# Fitting a minibinder to a bacterial acetyltransferase

The starting design is an 84-residue minibinder that lays its five strands against a mostly helical patch of a bacterial GCN5-related N-acetyltransferase.

Target: MPVREAEVRDADEICALIEEHARYEGNDTLTLDRAEMTKHLFGPEPKAWVLIAEPPGSNTVAGMAFCSWNFSTWEGRPGIWLDDLYVRPEYRRHGLGNELLAALRSRTDGRVEWDMQEGNERAAAFYAQLGAQPVPGWVRYRWSPGS

Starting binder: MEREYELKDSSGVFVLIYFSQKKQRLNYYAFYNDERAEIKVLDVPKDITDEEIIEKAKEFVKEFKKELGIKGEVKLKLLEYKRR

Predicted complex (target, then binder):
């Protein structure tokens, strides 16, 4: 299954995938600003990037990995933050999640990191099979936008 | 068939355009630095030409610049074009 970098033609579909995934996770009210999203993905100073999973011989988008570059001062090198990994339900039995994650690992010599909702045992089992480990000992702090 | 355009106005406004012949749709995106982003979506005929697409882009950029108080005539330079 080919994994490819997203292009501007994918902008609407990327927003749709994010909104679909959010609904699946219980957030029925998410509506993305498509102009802002497109600016951050494909504008002159991109802040994030996306890998698209597409079945061979098809123009159908099956899933995506939405990413940004980050940096580990303790490793002294950049890595990847995976913000959203989503494969549409009808394509999940095809190993596309593995394909997306493998593509991310090949793009850096640093670490690849992501969050998982606490208690998601199915996702945790999947990540463990791929050799990923939970990272204990940290608490995330945040100032919400506009605070 | 799909067409993608990347253009820049002399003021520094950056423009992306995506045309889908199958959907008969144009998506226009305009950006000015990190400050402002706008989108315009139009339904268009299957046989719309590159010239017509660029002309509509000029109108979009003119409106965008007016809203931001950016002066000057629209002068778009094509940076990249893809046809699929």

In the middle, binder Y29 and F31 rest on target T38, with F31 also reaching K39 and G43. To one side, binder L16 and Y18 cover target V8 and R9. To the other, binder A37 and I39 lie around target A35. All structures and binding changes here are computed predictions, not measurements. Each round mutates the best binder so far, called the baseline.

## Round 1

What do F14A and Y18F, both on strand 2, do? They give a poorer predicted binder, and the baseline stays. Binder F14 lies over the target loop at G43 and P44, so alanine presumably gives up useful packing. However, Y18 also loses its hydroxyl beside target R9, and the variant cannot be placed reliably.

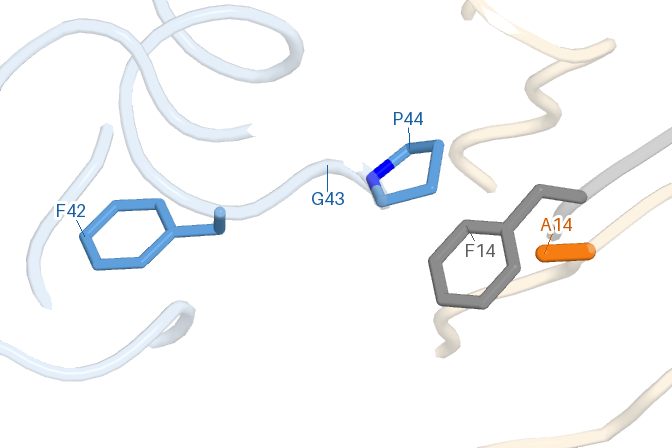
F14A near target F42, G43 and P44, with the old side chain gray, the new one orange and target residues blue. The close-ups each come from a single predicted structure, whose polar contacts are dashed; only those that persist from model to model count as bonds in the text.

## Round 2

How does the binder fare with F31L and K82L? The modelled interface deteriorates sharply, leaving no dependable binding arrangement. Leucine may be unable to cover target T38, K39 and G43 as the flat F31 ring does. K82L also removes strand 5's lysine salt bridge to target E7, so either mutation could be responsible.

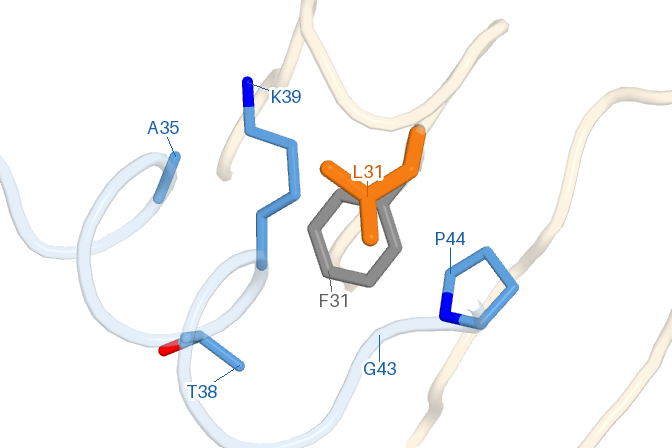
F31L, overlaid on the baseline pose, near target T38, K39 and G43.

## Round 3

What comes of two aspartates, E4D and R84D? Predicted binding is about the same, and neither is kept. On strand 1, D4 still touches target V8 and holds a negative charge near target E7. On strand 5, D84 exchanges arginine's salt bridge to target E7 for one to R9, plausibly an even trade.

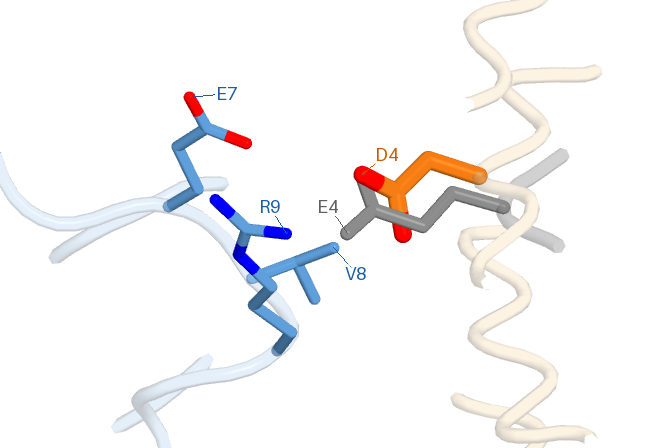
E4D beside target E7, V8 and R9.

## Round 4

And I39P with Y81M? This is a much poorer predicted binder, with no settled position on the target. Binder I39 normally meets target R34 and A35, while Y81 has no lasting contact. Proline lacks a backbone amide hydrogen and could disrupt strand 4, making it the likelier cause.

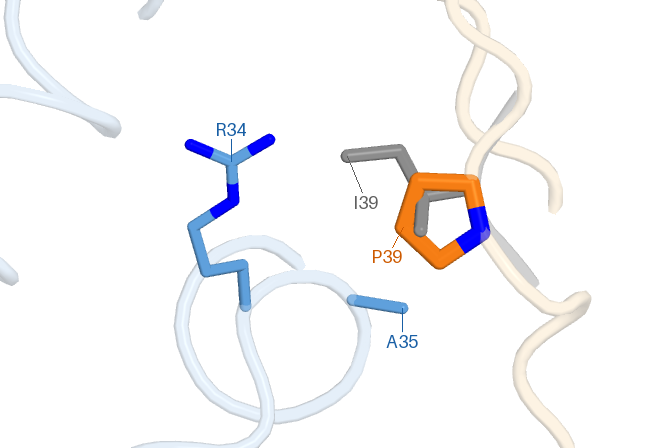
I39P, overlaid on the baseline pose, beside target R34 and A35.

## Round 5

What happens with the polar pair Y18E and I39Q? Expected affinity hardly moves, so the baseline stands. Binder E18 still leans on target R9, while Q39 only grazes target R34 and A35. Binder N27 loses its hydrogen bond to target D12, the backbone bond to target K39 shifts from binder D34 to E35, and binder A37 gains one to target E36. These changes may roughly cancel.

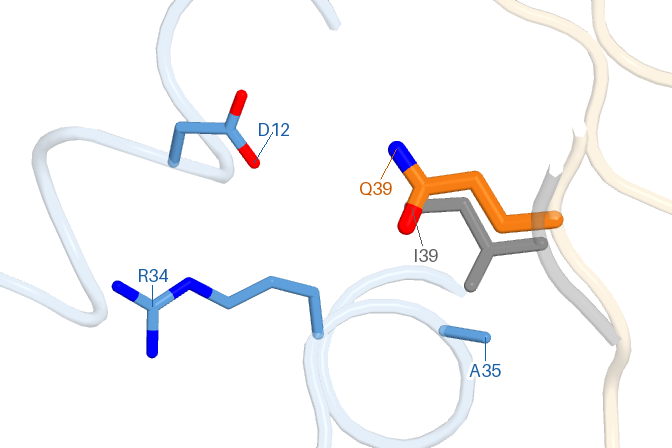
I39Q with target D12, R34 and A35.

## Round 6

How do E4D and F31L behave together? They are expected to reduce affinity greatly, and no reliable complex emerges. E4D was tolerated alongside R84D, so suspicion falls on losing the F31 ring over target T38, K39 and G43.

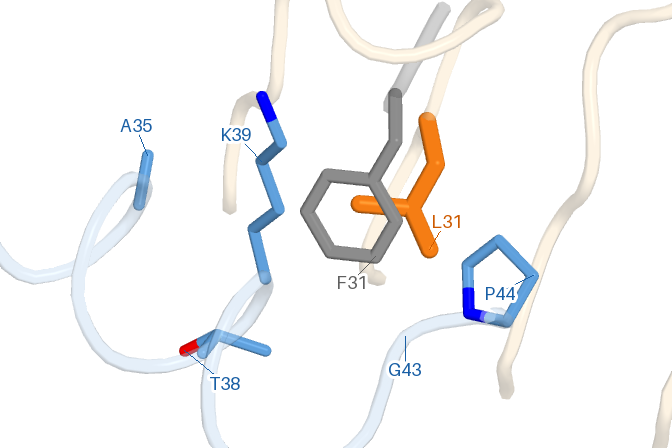
F31L near target T38, K39 and G43.

## Round 7

What about F31S with I39Y? The variant is expected to be a far weaker binder, and its placement is uncertain. Serine offers little of F31's packing surface, and tyrosine may be too bulky against target R34 and A35. The two effects cannot be separated.

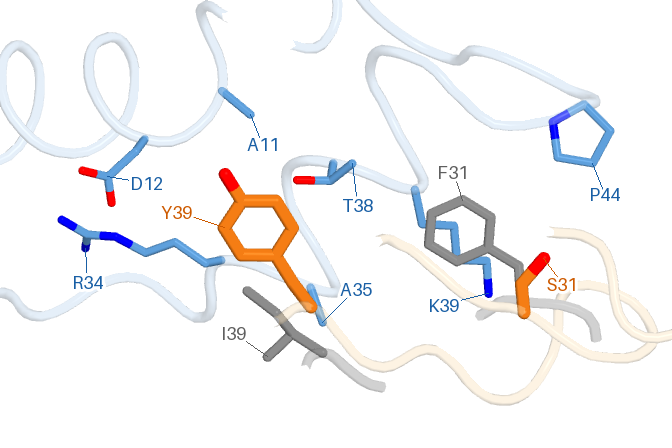
I39Y and F31S near target R34, A35, T38 and K39.

## Round 8

Where do E6R and R36A lead? To a far better predicted binder, which becomes the baseline. Neither original residue has a steady target contact. Now R6 reaches from strand 1 to hydrogen-bond with the backbone of target F42, a job suited to arginine's long, hydrogen-donating side chain.

On strand 4, A36 just brushes target E36 and K39, and removing arginine may ease repulsion from that lysine. Binder Y18 also gains packing on target V8, while binder D34 loses its backbone bond to K39. Neither mutation can take sole credit.

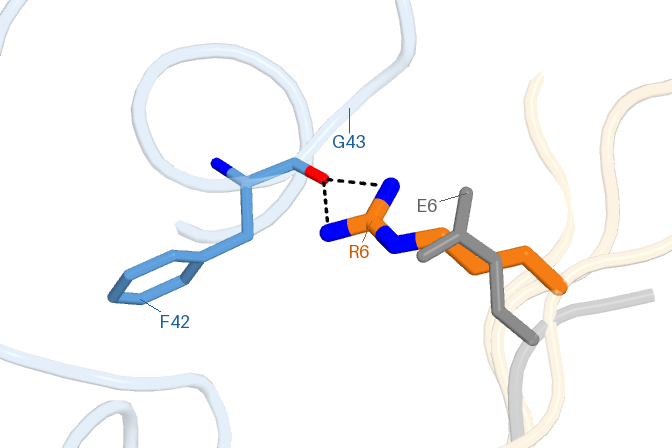
E6R beside target F42 and G43.

## Round 9

What is the effect of two leucines, R6L and F14L? Predicted affinity falls steeply, with no trustworthy pose. A leucine side chain cannot make R6's hydrogen bond to target F42, and may cover target P44 less well than the F14 ring.

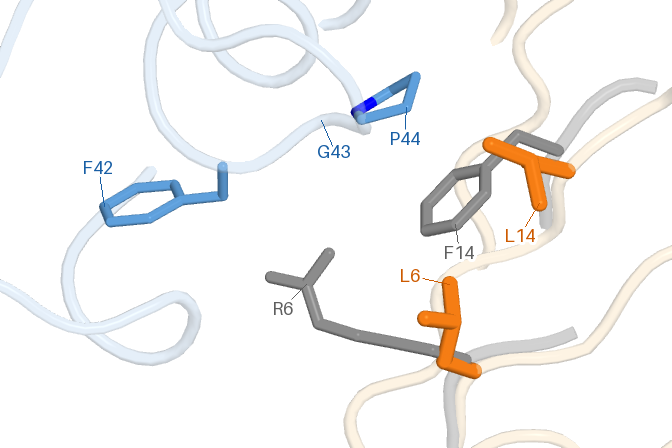
F14L and R6L near target F42, G43 and P44.

## Round 10

How do E4V and N33G compare with the baseline? The modelled interface improves, and both carry forward. Valine suits a strand and keeps the packing on target V8 without a negative charge near target E7, a charge E4D preserved. In a binder loop, G33 forms a backbone hydrogen bond to target K39, which N33 only skimmed, perhaps because glycine bends more freely. Either change could explain the gain.

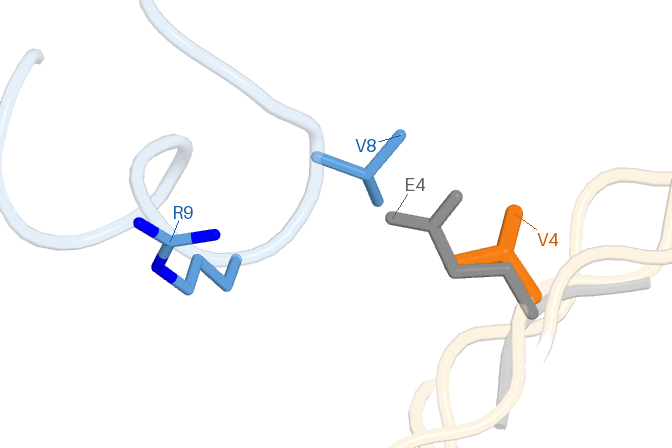
E4V beside target V8 and R9.

## Round 11

What follows from R25G and F31L, both on strand 3? A much weaker binder is expected, with no clear way of docking. R25 makes only glancing contact with target D12, though glycine could loosen the strand. F31L has now fared badly with three different partners, strengthening the case for the ring.

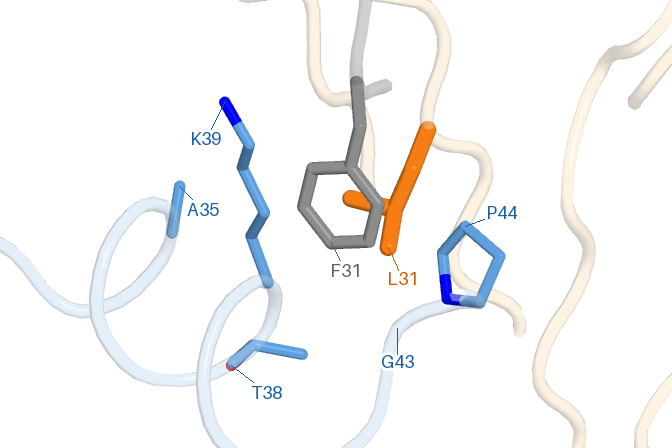
F31L against target T38, K39 and G43.

## Round 12

Do F14L and D34Y alter the picture? The modelled interface deteriorates badly, and the binder's position becomes uncertain. Binder F14 again loses the ring that rests on target P44, a possible shared cause with rounds 1 and 9. D34Y also adds bulk to a loop that lightly touches target K39.

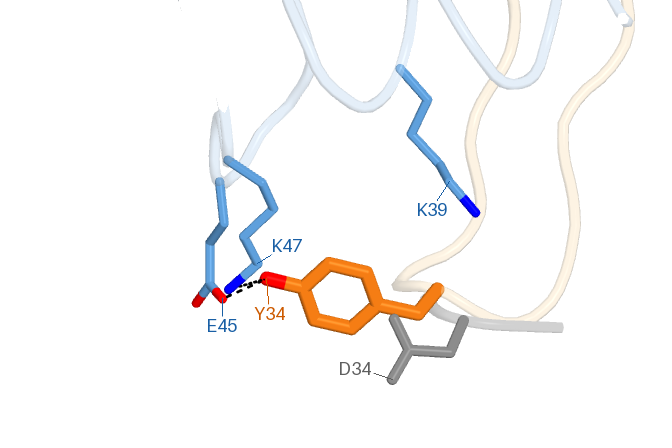
D34Y near target K39, E45 and K47.

## Round 13

What if strand 4 takes A36L and A37I? The pair is expected to cut affinity sharply, and yields no convincing pose. Binder A37 sits against the target helix at A35 and E36, with binder A36 at the fringe. There may be too little room for branched side chains.

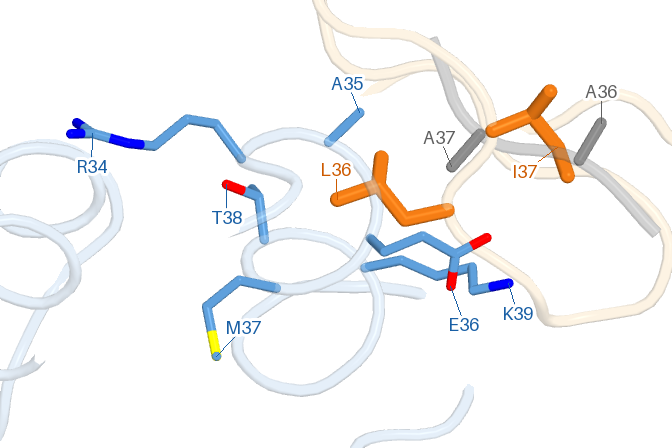
A36L and A37I, overlaid on the baseline pose, along target R34 to K39.

## Round 14

How do R25K and F31H play out? They make a far poorer predicted binder, which sits differently. Binder H31 leaves target T38, K39 and G43 for G95, N98 and E99, hydrogen-bonding to E99, while binder K25 loses the faint contact with target D12. Histidine's smaller, more polar ring seems a poor substitute for phenylalanine.

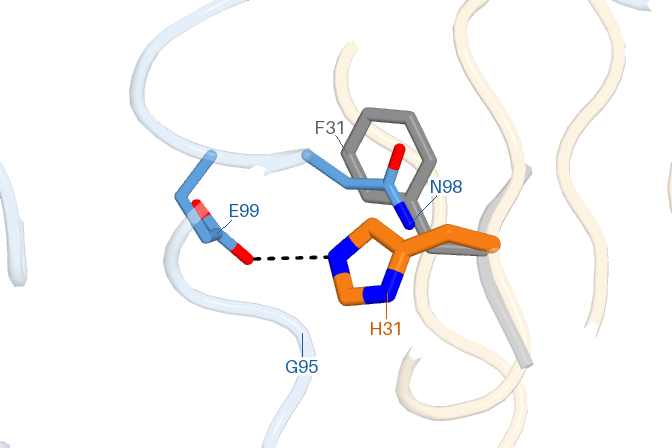
F31H near target G95, N98 and E99, with the old binder overlaid on the new pose.

## Round 15

What do two charge reversals, E2R and E38R, bring? Expected binding is much weaker. On strand 1, R2 still lies against target R9, but now pairs positive with positive. Binder R38, like the glutamate before it, hardly meets target A35. Repulsion may contribute, as may the loss of binder G33's backbone bond to target K39.

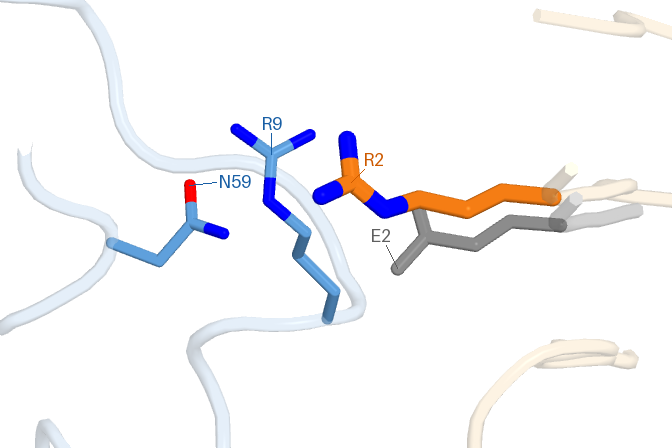
E2R with target R9 and N59.

## Round 16

And Y29K with F31W? Predicted affinity drops heavily, without a reliable fit. Both original rings rest on target T38. Lysine replaces one with a flexible charged chain, and tryptophan may be too large for the other's place, though neither is tested alone.

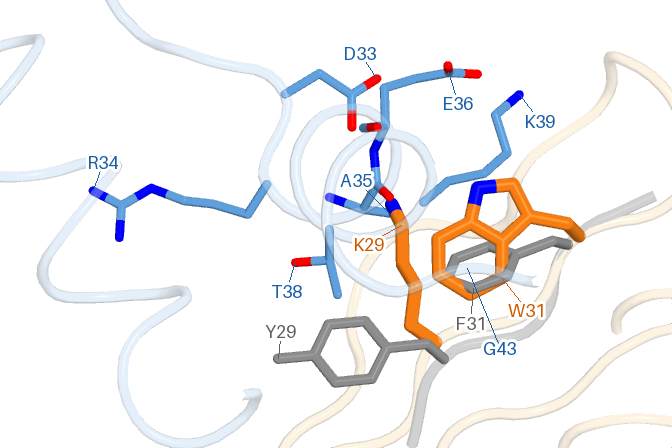
F31W and Y29K, overlaid on the baseline pose, near target A35, T38, K39 and G43.

## Round 17

What do the hydrophobic swaps L26V and I39L do? They are expected to enhance affinity, and both are kept. In the baseline, binder I39 rests only on target A35, whereas L39 reaches R34 too. Leucine's shape may suit this helix better. Position 26, on strand 3, has no steady target contact either way, but could contribute indirectly.

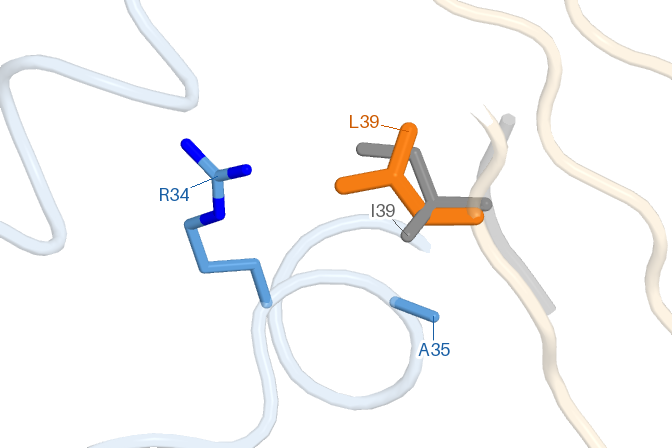
I39L beside target R34 and A35.

## What this target wants

The best design carries E4V, E6R, L26V, N33G, R36A and I39L. It is a far better predicted binder than the start, with a confidently modelled interface.

Final binder: MERVYRLKDSSGVFVLIYFSQKKQRVNYYAFYGDEAAELKVLDVPKDITDEEIIEKAKEFVKEFKKELGIKGEVKLKLLEYKRR

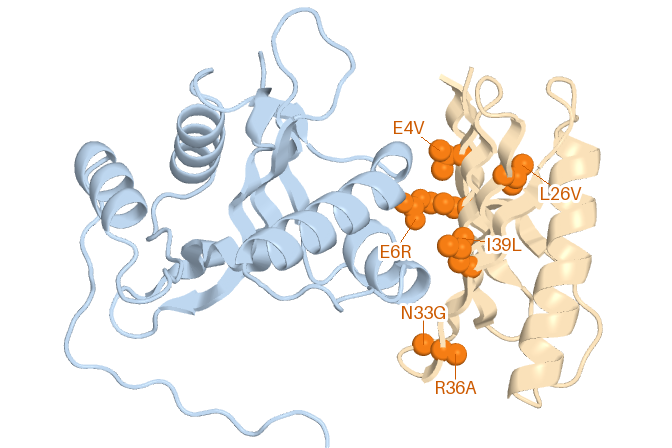
The final complex, with the target pale blue, the binder pale orange and side chains that differ from the start as orange spheres.

Because mutations come in pairs, preferences at single positions are inferences. The clearest is for phenylalanine at binder position 31, over target T38, K39 and G43, supported by binder Y29 on T38 and binder F14 on target P44.

Around these rings, the predictions favor arginine at 6 to reach the target F42 backbone, and uncharged V4, L16 and Y18 against target V8. Along the target helix at R34 to E36, they favor small alanines at 36 and 37 and leucine at 39, with glycine at 33 in the nearby binder loop.

They disfavor replacing F31 or F14, putting proline at 39, enlarging both alanines, and reversing the charges at 2 and 38 together, which sets an arginine against target R9.